Mutations in a minibinder against a ribonucleotide reductase activating protein

The target is the anaerobic ribonucleoside-triphosphate reductase activating protein of Enterocloster bolteae.

Target sequence: MLLFHDAGVSVEGVPGHKTLCFYLTGCLNHCKNCHYPELRDSKYGECLKDKFYHIVELYIDYISCVAFMGEGTIQDRDELISYAKYVQDRGLKNCLYCGRNVRIEEWMSVFDYIKTGAYIEKAGPLTKSGTNQRMFYKDGSSYVDITYRFWNA

Starting binder sequence: QTASELIKEVLAIIRREARKAGLRAADYLDVPEGARRIRRLVERRLARVSNPEARRRGLRFLPFLLGYPSDEPVRVFAQ

Computed backbone of the complex, before any changes:
Amino acid sequence: MLLFHDAGVSVEGVPGHKTLCFYLTGCLNHCKNCHYPELRDSKYGECLKDKFYHIVELYIDYISCVAFMGEGTIQDRDELISYAKYVQDRGLKNCLYCGRNVRIEEWMSVFDYIKTGAYIEKAGPLTKSGTNQRMFYKDGSSYVDITYRFWNA
Amino acid sequence: QTASELIKEVLAIIRREARKAGLRAADYLDVPEGARRIRRLVERRLARVSNPEARRRGLRFLPFLLGYPSDEPVRVFAQ
């Protein structure tokens, strides 16, 4: 089951959106300089199922997007997809922040926005043009790289 | 009073004022007169908050509502 340790609101995480963000636990990356090692413990945090729908509905009239910061484990995949579908059914966009250096995977197709790539200090954050991270938007049946929208905000 | 409870009150203020104007909450916040009224009402409500941390979080929530960027997300879950 998915756990989360925080929720926040931001206008900067997904270009052009007031976004409600859920910060998931169960880090899949083996970051050498992980400052939050407790986030790699899949038992850390609160059960997302118990809080997700209430929090989304509390903010639904003030947001246009819900973002999942992380992806949990592979056993959590169906649960994550169900939340992404709920968000769309309520008329909102959804976003996955994937911390892996991968191409978009088939299961991710439920997401309107997908960020890929681990944070690499030398490459800089998503807001710098040197970044290895990419943001994609689903335009019809395909994903388009829209990372440039973070640059020159 | 917790910051979470305070944020719920702020959202209720916005919903009430938008309803009076015959608008959705998001649309009301996009109208300059609506944005100005919400800023005033929310600032007045926050001035009565005795908990300094709750007051500071509420004040950071206002720029989000108005669509202004900030250095970090505004926490809305814990406390």

All structures and binding changes here are computational predictions, not measurements.

Does mutating the starting binder's Ile14 to Phe and Val74 to Ile reduce its affinity for the target? Yes, predicted affinity falls sharply. Ile14, in helix 1, rests against target Tyr62, while the loop residue Val74 forms a backbone hydrogen bond with target Val9. The variant cannot be placed reliably on the target. Both side chains grow, so crowding is plausible at either site. The starting design remains the template, the best design so far, on which the next step builds.

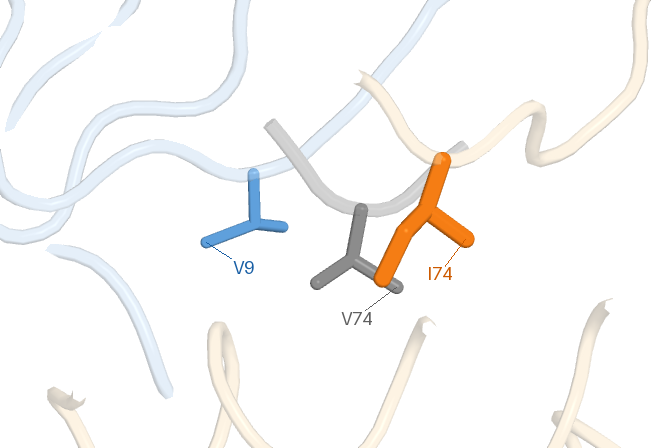
Val74 to Ile near target Val9, with the old side chain gray, the new one orange and the target blue. The close-ups each come from a single predicted structure, whose polar contacts are dashed; the discussion ignores those that don't recur across predictions.

Is Val74 to Tyr a good or a bad idea for binding? A bad one; modelled binding drops steeply. Valine's backbone pairs with the target strand at Val9, but with tyrosine no dependable binding arrangement emerges. A large ring may be hard to fit while keeping that pairing. The template keeps Val74.

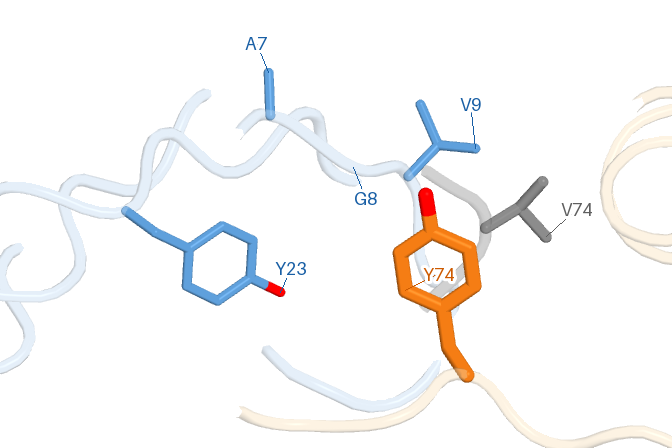
Val74 to Tyr, laid onto the earlier design's pose, with target Ala7, Gly8, Val9 and Tyr23.

What is the expected outcome of Val76 to Leu? Binding is likely improved over the template. Both versions of this loop residue bond backbone to backbone with target Ala7 and touch Ala7, Gly8, Val9 and Tyr59, so the longer leucine probably fills the same hydrophobic space better. Nearby, binder Val74 gains contact with target Val9, and binder Arg75 with target Tyr23. Binder Phe77 trades its packing against target Phe4, Asp6 and Glu46 for a backbone hydrogen bond to Asp6. Leu76 enters the template.

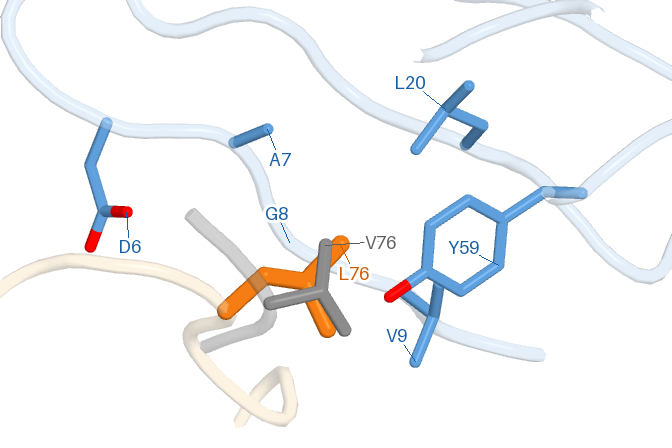
Val76 to Leu among target Asp6, Ala7, Gly8, Val9, Leu20 and Tyr59.

Is there any binding penalty from Ala25 to Pro? None; the prediction is a bonus. In helix 2, alanine reaches only target Tyr62, whereas proline also meets Asp61. Its compact ring seems to cover more of this target loop, enough to outweigh a lost hydrogen bond from binder Arg15 to the backbone of target Leu58. Pro25 is carried forward.

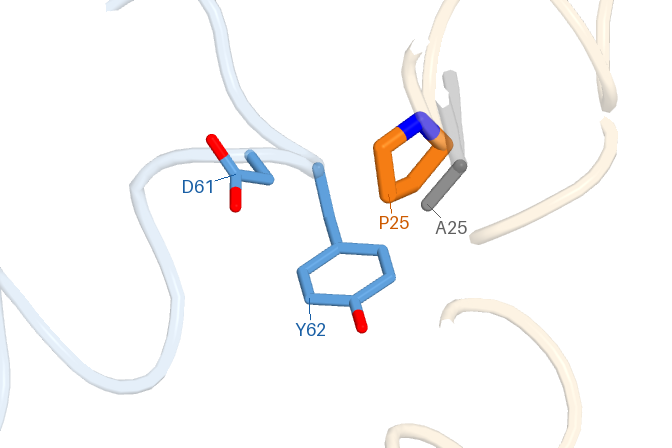
Ala25 to Pro beside target Asp61 and Tyr62.

Are Leu29 to Ile and Tyr68 to Asn together a help, a hindrance or neither? A major hindrance to predicted binding. Leu29 in helix 2 only grazes target Lys18 and Tyr62, and Tyr68 in the loop just brushes target Val11. Such light contacts do not explain why the variant has no convincing fit. Neither mutation is kept.

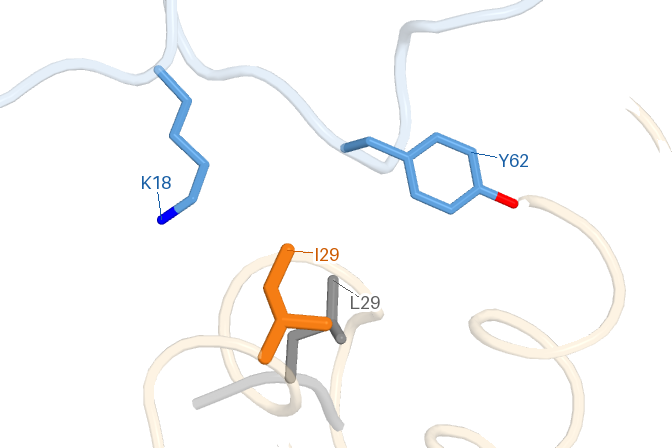
Leu29 to Ile with target Lys18 and Tyr62.

True or false: Leu76 to Ile with Ala78 to Arg makes a weaker binder? False, it is predicted to be stronger. Isoleucine keeps leucine's contacts and adds the hydrophobic target Leu20. Near the binder's end, Ala78 offered only a backbone hydrogen bond to target Asp6. Arginine lies against that residue, bonds to the backbone of target His5 and forms a salt bridge with target Glu46. Binder Phe77 loses its backbone bond to Asp6 but now touches target Phe4, Glu46 and Lys51. Fuller packing and charge pairing may each contribute, and both mutations join the template.

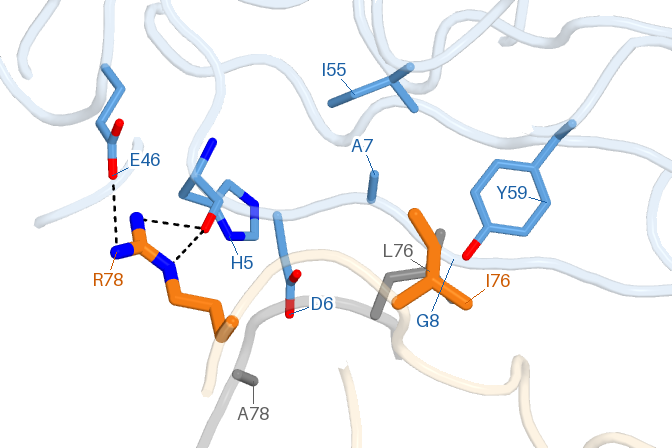
Leu76 to Ile and Ala78 to Arg with target His5, Asp6, Ala7, Gly8, Glu46, Ile55 and Tyr59.

Does Arg15 to Phe reduce affinity? Yes, computed affinity is far lower. Arg15 in helix 1 hydrogen-bonds to target Tyr62, and the variant has no trustworthy placement. A phenyl ring has neither a hydrogen-bond donor nor a positive charge, which probably suits it poorly to a target loop that also carries Asp61. Arg15 stays.

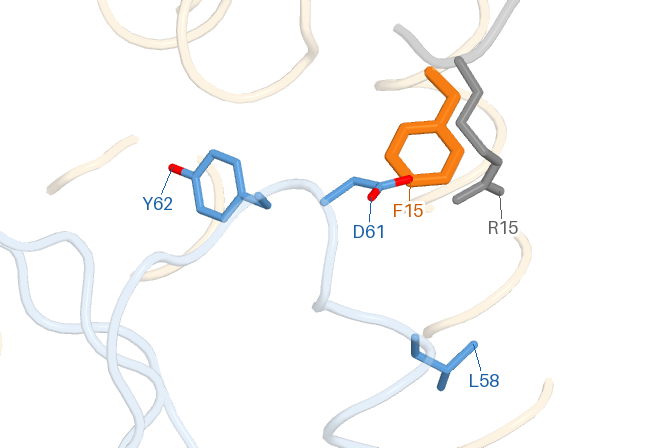
Arg15 to Phe near target Leu58, Asp61 and Tyr62.

How about Ile7 to Trp with Ile76 to Glu: good idea or bad? Bad; expected binding plunges. Ile7 in helix 1 and Ile76 both lean on target Tyr59, and Ile76 also meets target Ala7, Gly8, Val9 and Leu20. No reliable complex is found for the variant. Burying a charge on this nonpolar patch would be costly, and tryptophan may be too bulky, but this step cannot separate the two. Both are dropped.

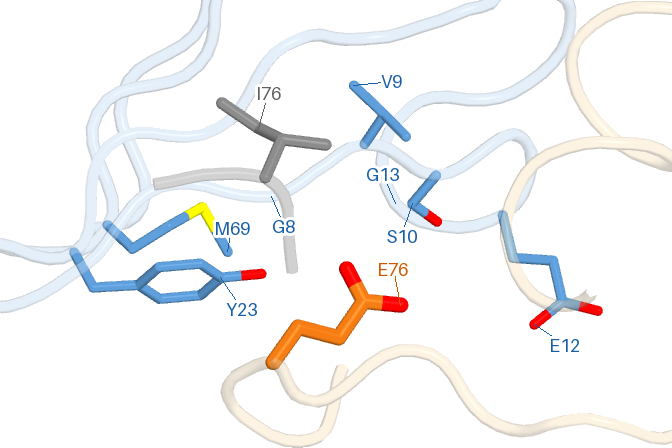
Ile76 to Glu, laid onto the earlier design's pose, with target residues including Gly8, Val9, Ser10 and Tyr23.

How is Val74 to Glu expected to compare with the template? Binding is likely much impaired. Valine both bonds to and nestles against target Val9, whereas glutamate touches target His35 as the binder shifts position. Binder Ile76 loses its backbone pairing with target Ala7, and binder Leu65 and Pro73 lose contacts too. New interactions, including a salt bridge from binder Arg57 to target Asp6, apparently cannot replace the alignment along the target strand. Val74 is retained.

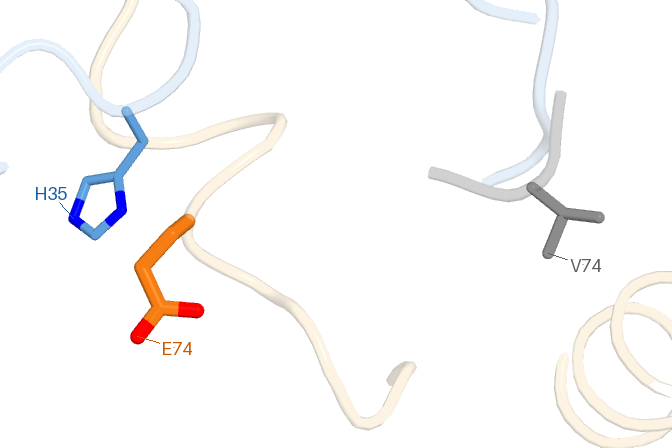
Val74 to Glu near target His35, with the old binder laid onto the new pose.

Any binding penalty from Leu11 to Tyr with Val74 to Tyr? Yes, a heavy predicted penalty. Leu11 in helix 1 sits among target Leu58, Tyr59 and Tyr62, and Val74 holds target Val9; the variant's contacts are too uncertain to read. Tyr74 was already very damaging alone, so this step says little about Tyr11. The template is unchanged.

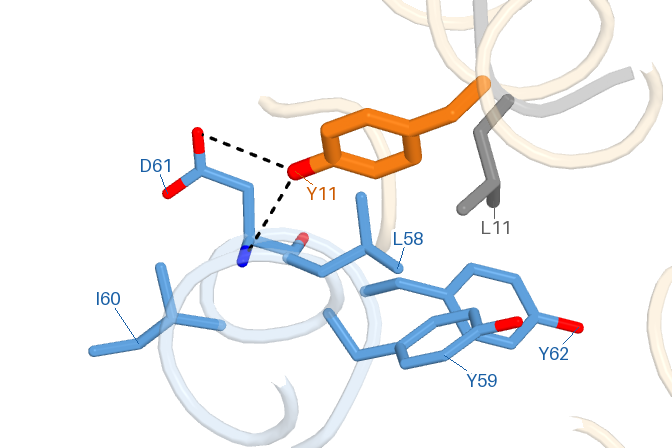
Leu11 to Tyr beside target Leu58, Tyr59, Ile60, Asp61 and Tyr62.

What is the verdict on Pro25 to Val with Phe77 to Tyr: help, hindrance or neither? A help to modelled binding. Valine touches target Asp61 and Tyr62, as proline did. Tyrosine keeps the ring's contacts with target Phe4, Asp6, Ala7, Glu46, Lys51 and Ile55, and adds hydrogen bonds to Glu46 and Lys51. A hydroxyl suits a site where charged residues border hydrophobic ones, making it the likelier source of the gain, though neither mutation is tested alone. Both pass into the template.

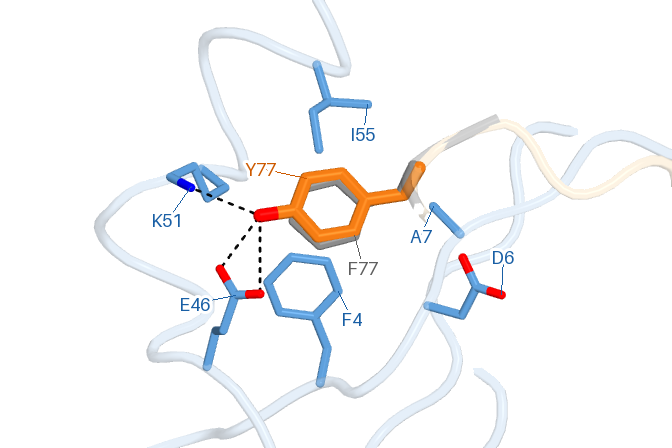
Phe77 to Tyr among target Phe4, Asp6, Ala7, Glu46, Lys51 and Ile55.

True or false: Arg75 to Phe weakens binding? True, it is computed to be weaker. Phenylalanine at this loop position still lies against target Asp6 and Tyr23, but the salt bridge to Asp6 is gone. Binder Pro73, Val74 and Tyr77 also lose packing along the target strand. The positive charge may help keep the whole segment seated, and the template keeps Arg75.

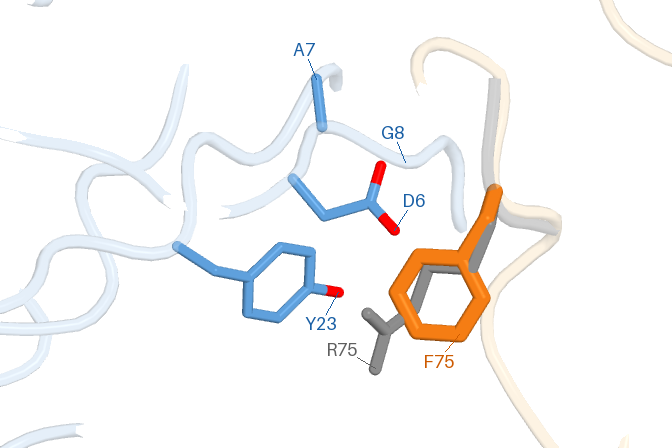
Arg75 to Phe with target Asp6, Ala7, Gly8 and Tyr23.

Does Phe64 to Glu lower affinity? Yes, the predicted loss is large. Phe64 in helix 4 spreads over target Val9, Ser10, Val11 and Lys18, and the variant cannot be positioned with confidence. Glutamate might seem a partner for that lysine, but the site appears to need the ring's broad nonpolar face. Phe64 remains.

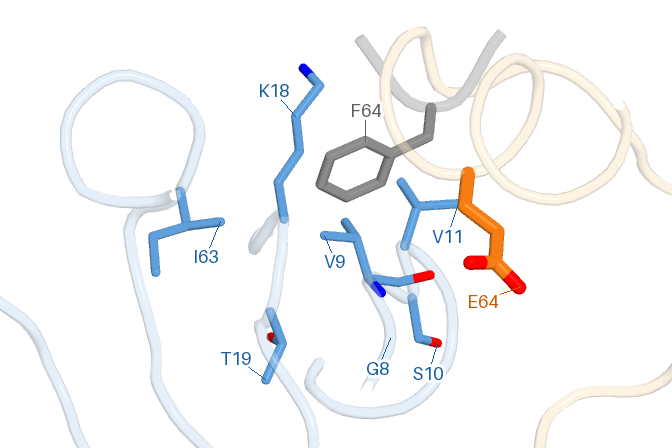
Phe64 to Glu with target residues including Val9, Ser10, Val11 and Lys18.

Val25 to Ala with Gly67 to Asn: good or bad for binding? Bad; modelled binding falls a long way. Alanine keeps contact with target Tyr62 but no longer reaches Asp61. In the loop, asparagine skims target Val11 and Lys18 just as glycine did, yet binder Pro69 and Val74 lose their packing against target Glu12 and Val9, respectively. The smaller residue at 25, the loss of glycine's backbone freedom, or both could be responsible. The pair is discarded.

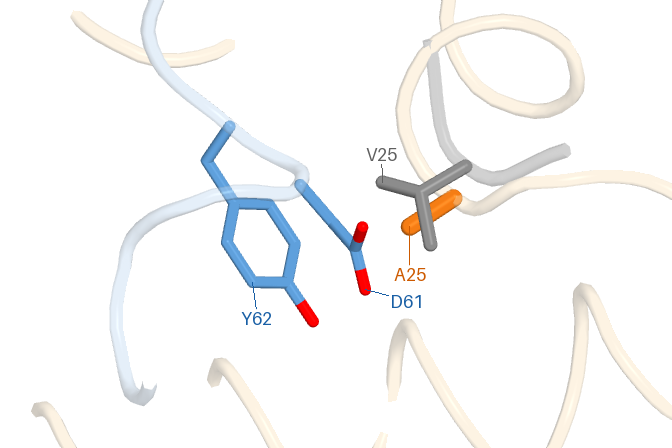
Val25 to Ala beside target Asp61 and Tyr62.

What binding outcome is expected from Leu65 to Asp? It is likely far worse than the template's. Leu65 in helix 4 touches target Tyr62 and makes a backbone hydrogen bond to target Lys18, while the variant yields no credible complex. A short, charged aspartate probably cannot replace leucine against an aromatic ring. Leu65 stays.

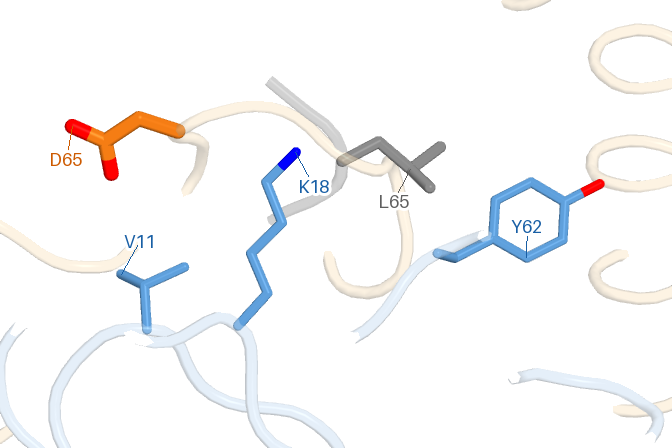
Leu65 to Asp, laid onto the earlier design's pose, with target Val11, Lys18 and Tyr62.

Is there a penalty for Leu65 to Gln with Pro69 to Ile? Yes, a severe one in predicted binding. Leu65's packing against target Tyr62 is again at stake, along with Pro69's against target Glu12, and the variant's placement is unresolved. The result fits a need for a nonpolar residue at 65, but removing proline could also loosen the loop. Neither mutation is adopted.

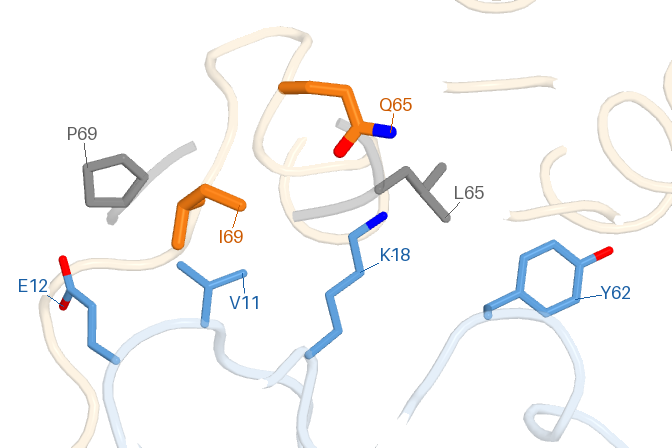
Leu65 to Gln and Pro69 to Ile, laid onto the earlier design's pose, with target Val11, Glu12, Lys18 and Tyr62.

Would Pro73 to Gln help, hinder or do neither? It is predicted to hinder binding greatly. Pro73 rests on target Ser10, just before the binder segment that pairs with the target strand, and glutamine leaves no clear binding arrangement. Proline's rigidity may steer that segment into place. The template keeps it.

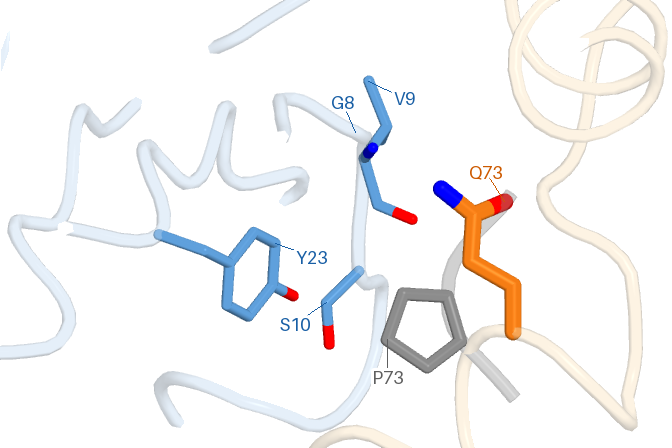
Pro73 to Gln near target Gly8, Val9, Ser10 and Tyr23.

The best design overall differs from the start by Ala25 to Val, Val76 to Ile, Phe77 to Tyr and Ala78 to Arg, and its predicted binding is far better.

Final binder sequence: QTASELIKEVLAIIRREARKAGLRVADYLDVPEGARRIRRLVERRLARVSNPEARRRGLRFLPFLLGYPSDEPVRIYRQ

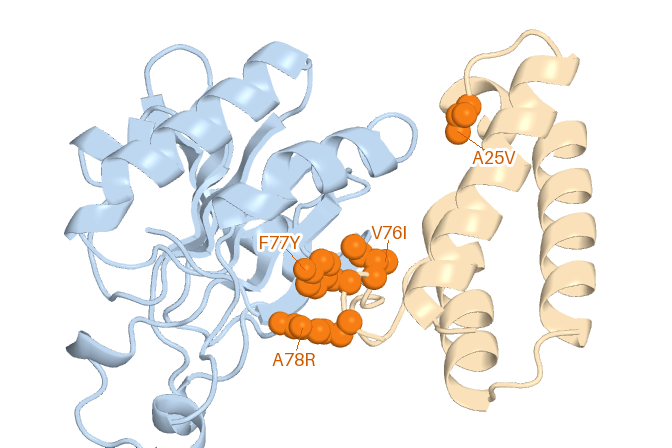
The final complex, with the target pale blue, the binder pale orange and side chains that differ from the start as orange spheres.

The predictions favor a binder whose tail pairs with the target backbone at Ala7 and Val9. That tail does best with a rigid Pro73, a compact Val74, an aliphatic residue larger than valine at 76, a hydrogen-bonding ring at 77, and arginines at 75 and 78 facing target Asp6 and Glu46. On the binder's helices, nonpolar Ile7, Leu11, Ile14, Val25 and Leu65 cover the target's Leu58, Tyr59 and Tyr62 patch. Binder Arg15 adds a salt bridge to target Asp61 in the final model, and binder Phe61 and Phe64 cover target Val9. Several of these positions are supported mainly by their contacts, having never been mutated alone.

The predictions disfavor acidic residues at binder positions 64, 65 and 74, a bulky ring at 74, phenylalanine in place of Arg15 or Arg75, and a flexible glutamine in place of Pro73.